Researcher: How does a binder cover exposed hydrophobic side chains while accommodating the positive charges beside them? That is the problem at this site on a glyoxalase/bleomycin resistance protein/dioxygenase superfamily protein from Roseovarius tolerans.

The target sequence is: MLTFDPEQFRFHHIGVACRRIECEQRGWAALGYAPEGARFEDPLQGVAGIFMKGSGPRVELLEELPGSETLTPFLEVGTKMYHQAFEVPDLDRGMAHLQHYRAKALSPPKPAVAFGGRRVVFLMLPTRLIAELIEME

The starting nanobody, numbered sequentially along its chain, is: EVQLVESGGGLVQAGGSLRLSCVASGITESIDVLAWYRQPPGNERDWVATIFQGLTMYADSVKGRFTVSRDNAKNTLYLQMNSLEPEDTATYYCWDLFDEIWGQGTLVTVSS

Co-folded model of the target and the binder:
Amino acid sequence: MLTFDPEQFRFHHIGVACRRIECEQRGWAALGYAPEGARFEDPLQGVAGIFMKGSGPRVELLEELPGSETLTPFLEVGTKMYHQAFEVPDLDRGMAHLQHYRAKALSPPKPAVAFGGRRVVFLMLPTRLIAELIEME
Amino acid sequence: EVQLVESGGGLVQAGGSLRLSCVASGITESIDVLAWYRQPPGNERDWVATIFQGLTMYADSVKGRFTVSRDNAKNTLYLQMNSLEPEDTATYYCWDLFDEIWGQGTLVTVSS
């Protein structure tokens, strides 16, 4: 049994697939959301993004960089909110915990521009929900 | 029960191309997330690519050179390998993530 406490998964954001961030922002602004920080680009993930904060969960609006198809599967079927992200104090232990419950990493951990180079990893739960773990500093 | 069988490996010169196949048999309706791994001689298995429906992900070392695809009618996963380098020499394995089933592997040797 891993000694990882599930309460150490600290909610960070819901990932939102967008065709264009600018258009998506207007919808979120109507719900009282405002941008949080600057637009970023992450060539390793193939996306550009911006966070928005409001009275509900933080969202990360994401659009594809030119030549990227990272979000295409979600955009084609109309899946908007395609992942939930959590910060964890220890990425390897957080991964091991979820894998004990049969989650599968879709790829190895890699650094993310959105988090100043902190490592992230995407896992798929047995129900096909996509979870992102973000390594804390 | 699902079984995975890889084929298409062989000897190829650097700069060349190969297409690997992974044929699934048995109760294949449960197969939805598939991956390619490779094991260089004397080393651990390294992740190469994952496919789930239209979602494809690649290791940085192969991005732009390798393409994963799937033919659901034939229950077959493909790996198109272009611009091969000697460092691509490995046994290539097909992996069914959620059934946790490996294929037997197919050897790719890239000569300089």

Modeller: All structures and binding changes here are computed, with no experimental confirmation. Initially, the binder's Phe98 lies against target Lys104, Met124, Leu125, Pro126 and Arg128. The binder's Asp32 and Glu100 form salt bridges with target Arg128 and Lys104, respectively.

Researcher: What does the binder mutation Gly54Leu do in CDR2?

Modeller: It is predicted to be neutral. Glycine only grazes target Pro73, whereas leucine rests against Pro73 and Glu76. The added contact brings no evident gain, so the starting design remains the parent.

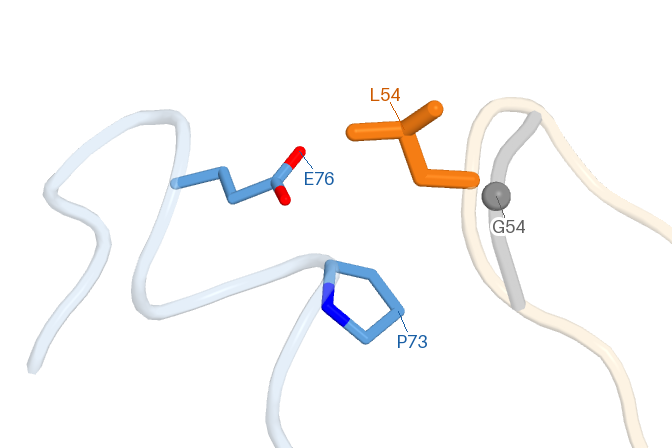
Gly54Leu beside target Pro73 and Glu76, with the old residue gray, the new one orange and the target blue. Here and below, any dashes link polar atoms that lie close in one sampled model; the discussion ignores those that don't recur across predictions.

Researcher: And Asp32Glu in CDR1 with Leu97Asp in CDR3?

Modeller: The pair is predicted to be strongly deleterious. It lengthens the acid paired with target Arg128 and replaces a hydrophobic contact on target Lys104 with a charge. The mutant has no reliable bound structure, and either change could be responsible.

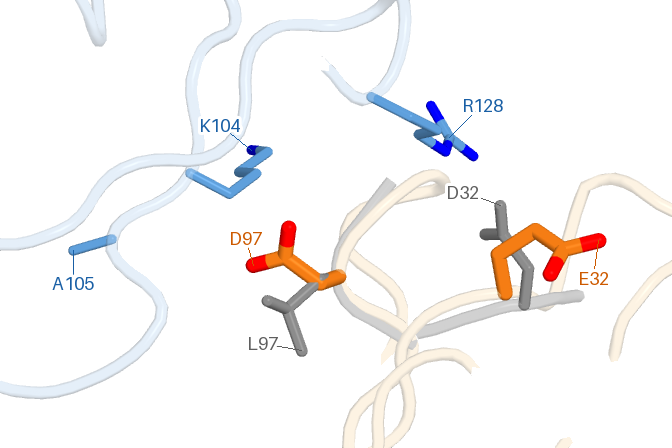
Leu97Asp and Asp32Glu overlaid on the parent's pose, with target Lys104 and Arg128.

Researcher: What about Met57Ile in CDR2, with Leu97Phe and Phe98Trp in CDR3?

Modeller: Strongly deleterious, by prediction. In the parent, Met57 touches target Leu106 and Ser107, while the other two share target Lys104. Enlarging both neighbours might crowd them, but the mutant's placement is too uncertain to tell.

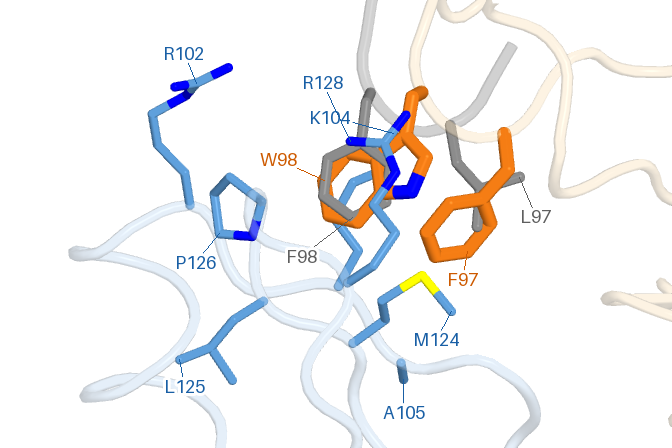
Phe98Trp and Leu97Phe near target Lys104, Met124 and Pro126.

Researcher: How do Ser30Asp and Asp32Glu in CDR1 fare with Phe98Gly?

Modeller: They are predicted to be strongly deleterious, leaving no dependable pose. Ser30 only brushes target Arg128, Asp32's partner, while glycine removes the ring spanning target Lys104 and Met124. Losing that surface is a plausible cause, though it is not isolated.

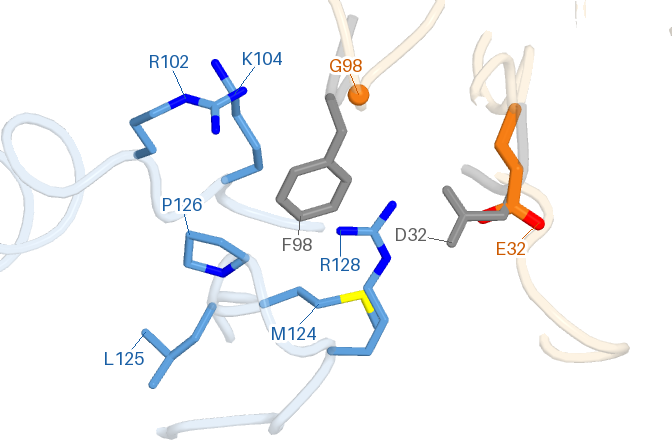
Phe98Gly and Asp32Glu overlaid on the parent's pose, with target Lys104, Met124 and Arg128.

Researcher: And Gly54Ser, Leu97Met and Glu100Trp?

Modeller: The prediction is strongly deleterious. Tryptophan cannot reproduce the salt bridge from CDR3's Glu100 to target Lys104, which Leu97 also touches. Without a credible complex, that explanation stays tentative.

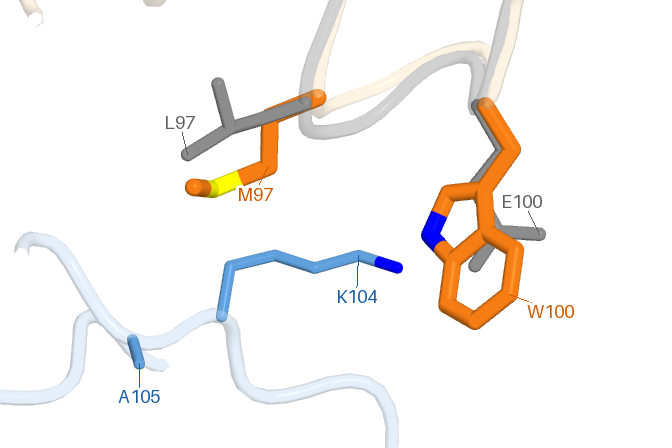
Leu97Met and Glu100Trp overlaid on the parent's pose, with target Lys104 and Ala105.

Researcher: What happens with Phe98Asn and Glu100Gln?

Modeller: This mutant is predicted to be strongly deleterious, and its position is unresolved. Two amides replace the ring and the negative charge that meet target Lys104, probably sacrificing both packing and attraction.

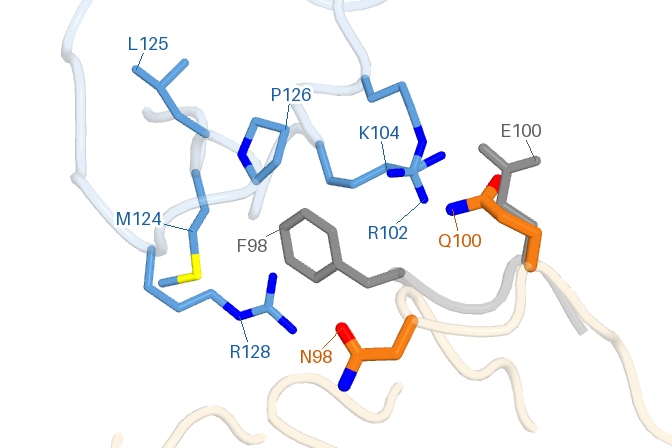
Phe98Asn and Glu100Gln overlaid on the parent's pose, with target Lys104, Met124 and Pro126.

Researcher: What about Asp32Asn alone?

Modeller: It is predicted to be strongly deleterious, with no trustworthy bound arrangement. Asparagine keeps roughly aspartate's shape but cannot form its salt bridge to target Arg128, suggesting that the charge itself matters.

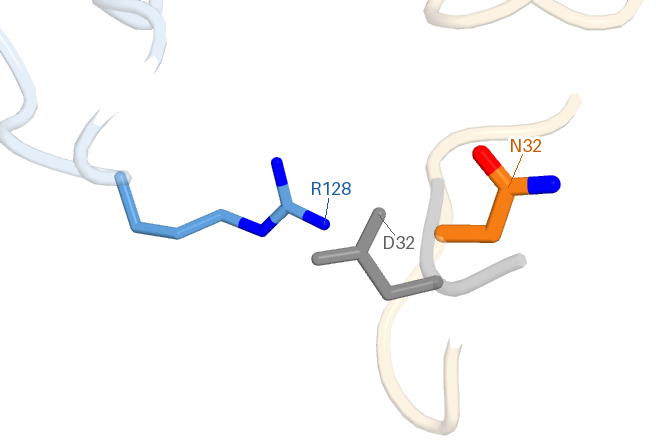
Asp32Asn beside target Arg128.

Researcher: And Phe52Tyr in CDR2?

Modeller: That is predicted to be beneficial, and the mutant becomes the parent. Both rings rest on target Met124. The added hydroxyl may suit a partly polar environment, but the contacts do not explain the gain.

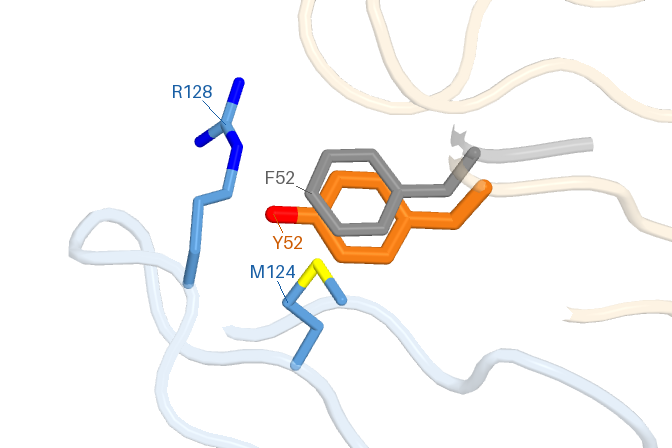
Phe52Tyr beside target Met124 and Arg128.

Researcher: How does this parent take Asp32Glu, Leu97Met and Phe98Trp?

Modeller: The combination is predicted to be strongly deleterious. The parent's residues engage target Arg128 and Lys104, but the mutant cannot be placed reliably. Every mutant containing Asp32Glu fares badly, so the acid's length may matter, although that mutation never appears alone.

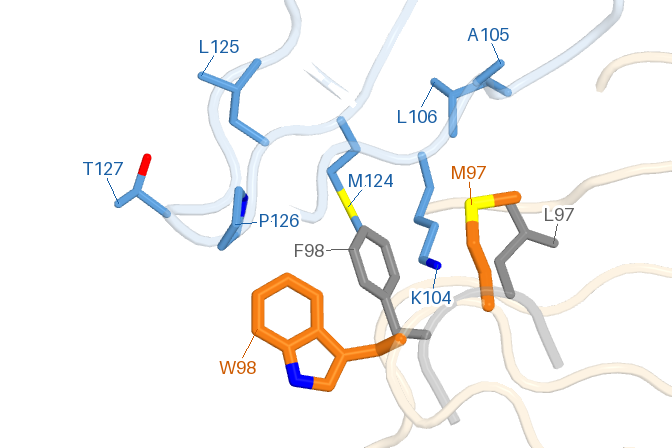
Phe98Trp and Leu97Met near target Lys104, Met124 and Pro126.

Researcher: What of Val33Ser in CDR1 and Leu55Phe in CDR2, with Leu97Met?

Modeller: A strongly deleterious effect is predicted, without a settled pose. Val33 lightly touches target Leu106, Met124 and Arg128, Leu55 meets target Phe74, and Leu97 meets target Lys104. Serine's polarity or phenylalanine's bulk could disturb this packing.

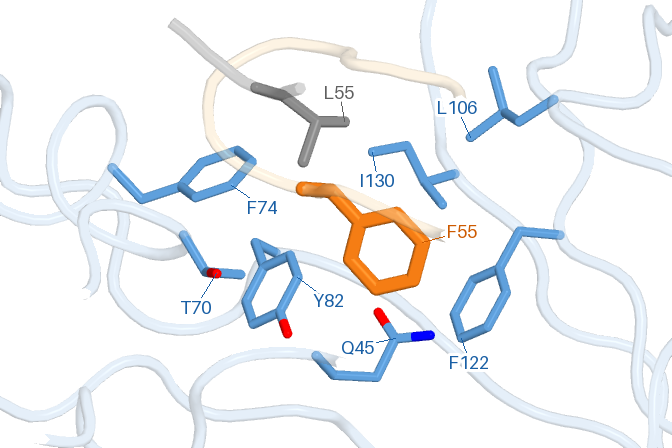
Leu55Phe among target Phe74, Leu106 and Phe122.

Researcher: And Val33Phe with Leu97Asp?

Modeller: Together they are predicted to be strongly deleterious. A rigid ring may not fit near target Leu106, and aspartate may suit the hydrocarbon stem of target Lys104 poorly. No convincing structure emerges to distinguish these possibilities.

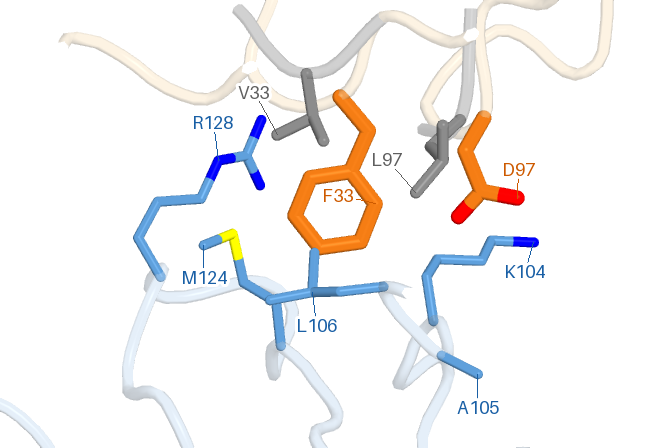
Val33Phe and Leu97Asp overlaid on the parent's pose, with target Lys104, Leu106 and Met124.

Researcher: What about Val33Leu with Phe98Trp?

Modeller: This pair is predicted to be beneficial, and both join Tyr52 in the parent. Where valine only skims the surface, Leu33 settles against target Lys104 and Leu106. Trp98 keeps phenylalanine's partners with a larger ring. The binder's Leu97 gains a backbone hydrogen bond to target Lys104, while Glu100 loses its packing there but keeps the salt bridge. Fuller hydrophobic coverage probably helps, though neither mutation earns separate credit.

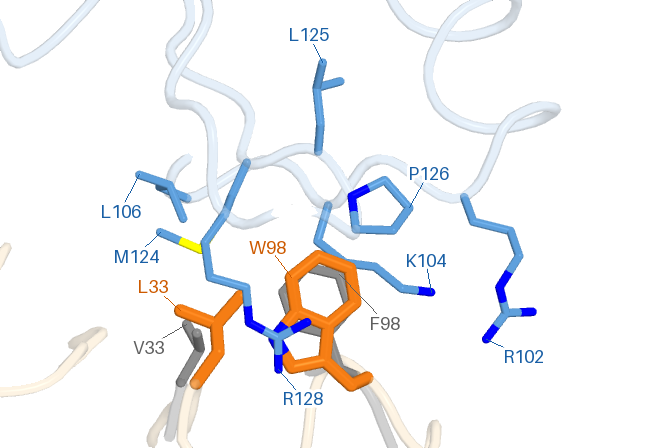
Phe98Trp and Val33Leu with target Lys104, Leu106, Met124 and Arg128.

Researcher: And Ile31Leu in CDR1, with Met57Leu and Leu97Met?

Modeller: The prediction is beneficial, so all three carry forward. Position 31 has no persistent target contact before or after. Leu57 retains target Leu106 but releases Ser107, and Met97 preserves both the packing and the backbone hydrogen bond with target Lys104. The binder's Leu55 also loses target Phe74. These contacts leave the improvement unexplained.

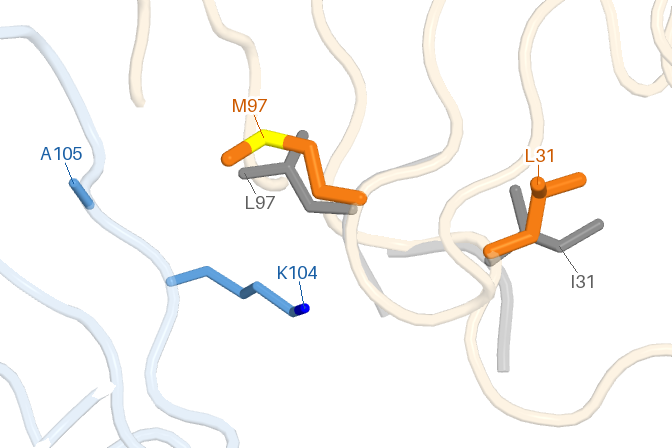
Leu97Met and Ile31Leu, shown with target Lys104 and Ala105.

Researcher: What do Gly54Arg and, in CDR3, Asp99Arg do?

Modeller: They are predicted to be neutral, so the parent stays. Arg54 trades glycine's glancing contact with target Pro73 for a salt bridge to Glu76, while position 99 still has no steady partner. Another bridge appears between binder Asp60 and target Lys110. Such pairs may barely repay the cost of shedding water.

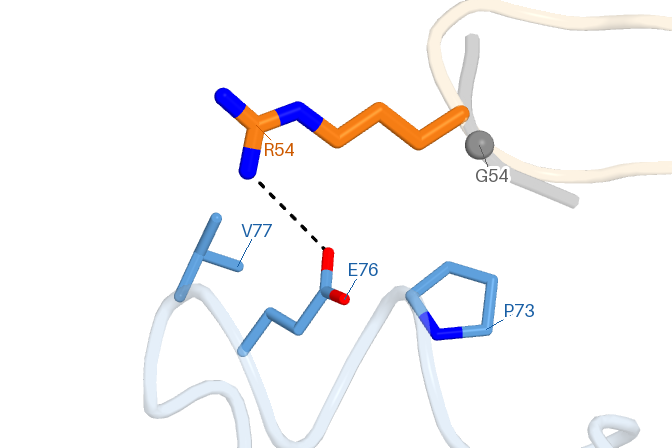
Gly54Arg near target Pro73, Glu76 and Val77.

Researcher: How about Leu57Ile with Glu100Asp?

Modeller: That mutant is predicted to be deleterious. Ile57 still touches target Leu106, but Asp100 loses the bridge to target Lys104, probably because it is shorter. Packing also shifts: target Leu106 gains binder Thr50 and Tyr52 but loses Leu33, and Tyr52 leaves target Arg128. Either mutation could contribute.

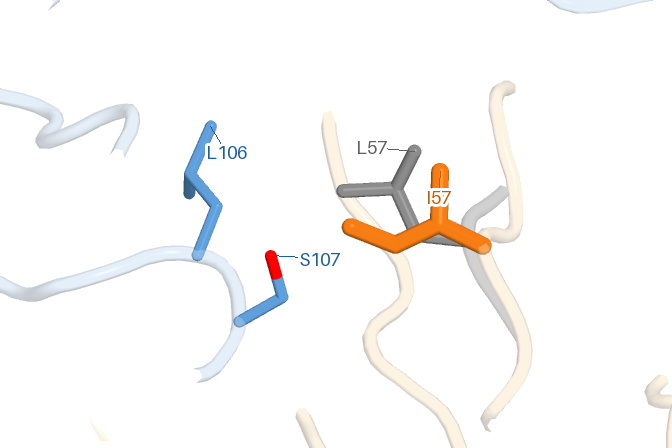
Leu57Ile beside target Leu106 and Ser107.

Researcher: And Asp32Leu, Leu33Asp and Glu100Lys?

Modeller: These are predicted to be strongly deleterious, with no reliable complex. They remove the acids paired with target Arg128 and Lys104, and put a charge where leucine meets target Leu106. Lys100 may also repel target Lys104.

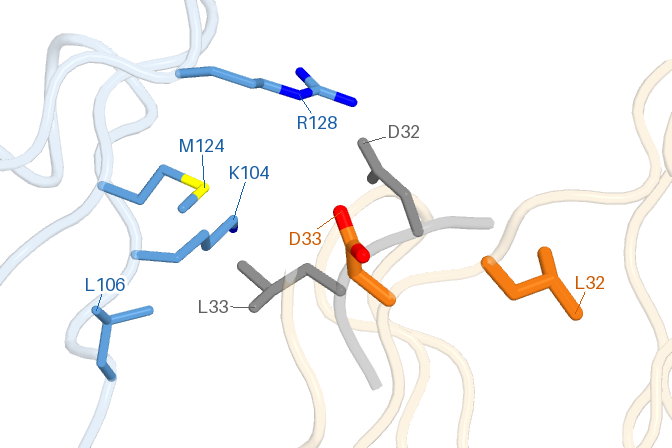
Leu33Asp and Asp32Leu overlaid on the parent's pose, with target Lys104, Leu106 and Arg128.

Researcher: Which design comes out best overall?

Modeller: The one carrying Ile31Leu, Val33Leu, Phe52Tyr, Met57Leu, Leu97Met and Phe98Trp. It is predicted to be far better than the start, with moderate confidence in its interface.

Its sequence is: EVQLVESGGGLVQAGGSLRLSCVASGITESLDLLAWYRQPPGNERDWVATIYQGLTLYADSVKGRFTVSRDNAKNTLYLQMNSLEPEDTATYYCWDMWDEIWGQGTLVTVSS

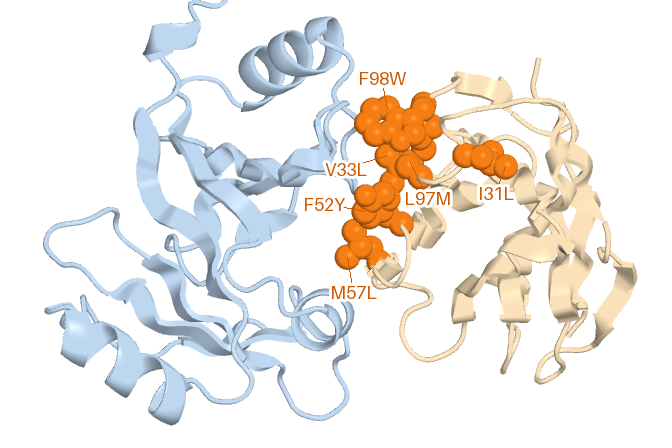
The final complex, with the target pale blue, the binder pale orange and side chains that differ from the start as orange spheres.

Researcher: What does this target want from a binder?

Modeller: The predictions favor a hydrophobic centre flanked by acids: binder Asp32 for target Arg128, and binder Glu100 for target Lys104. Between them, they favor a large aromatic at 98 over target Met124 through Pro126, leucine at 33 against target Lys104 and Leu106, and methionine or leucine at 97 along that lysine.

In CDR2, they favor Tyr52 against target Met124 and Arg128, and a nonpolar residue such as Leu57 on target Leu106. The binder's Thr50 hydrogen-bonds to that target leucine's backbone, and framework Trp47 covers target Ser107 and Pro108, though neither binder position is varied.

Extra contacts from position 54 bring no predicted advantage. The clearest thing to avoid is neutralizing Asp32. Combined mutations also argue against lengthening that acid, shortening or removing the acid at 100, stripping the ring from 98, and putting aspartate at 33 or 97.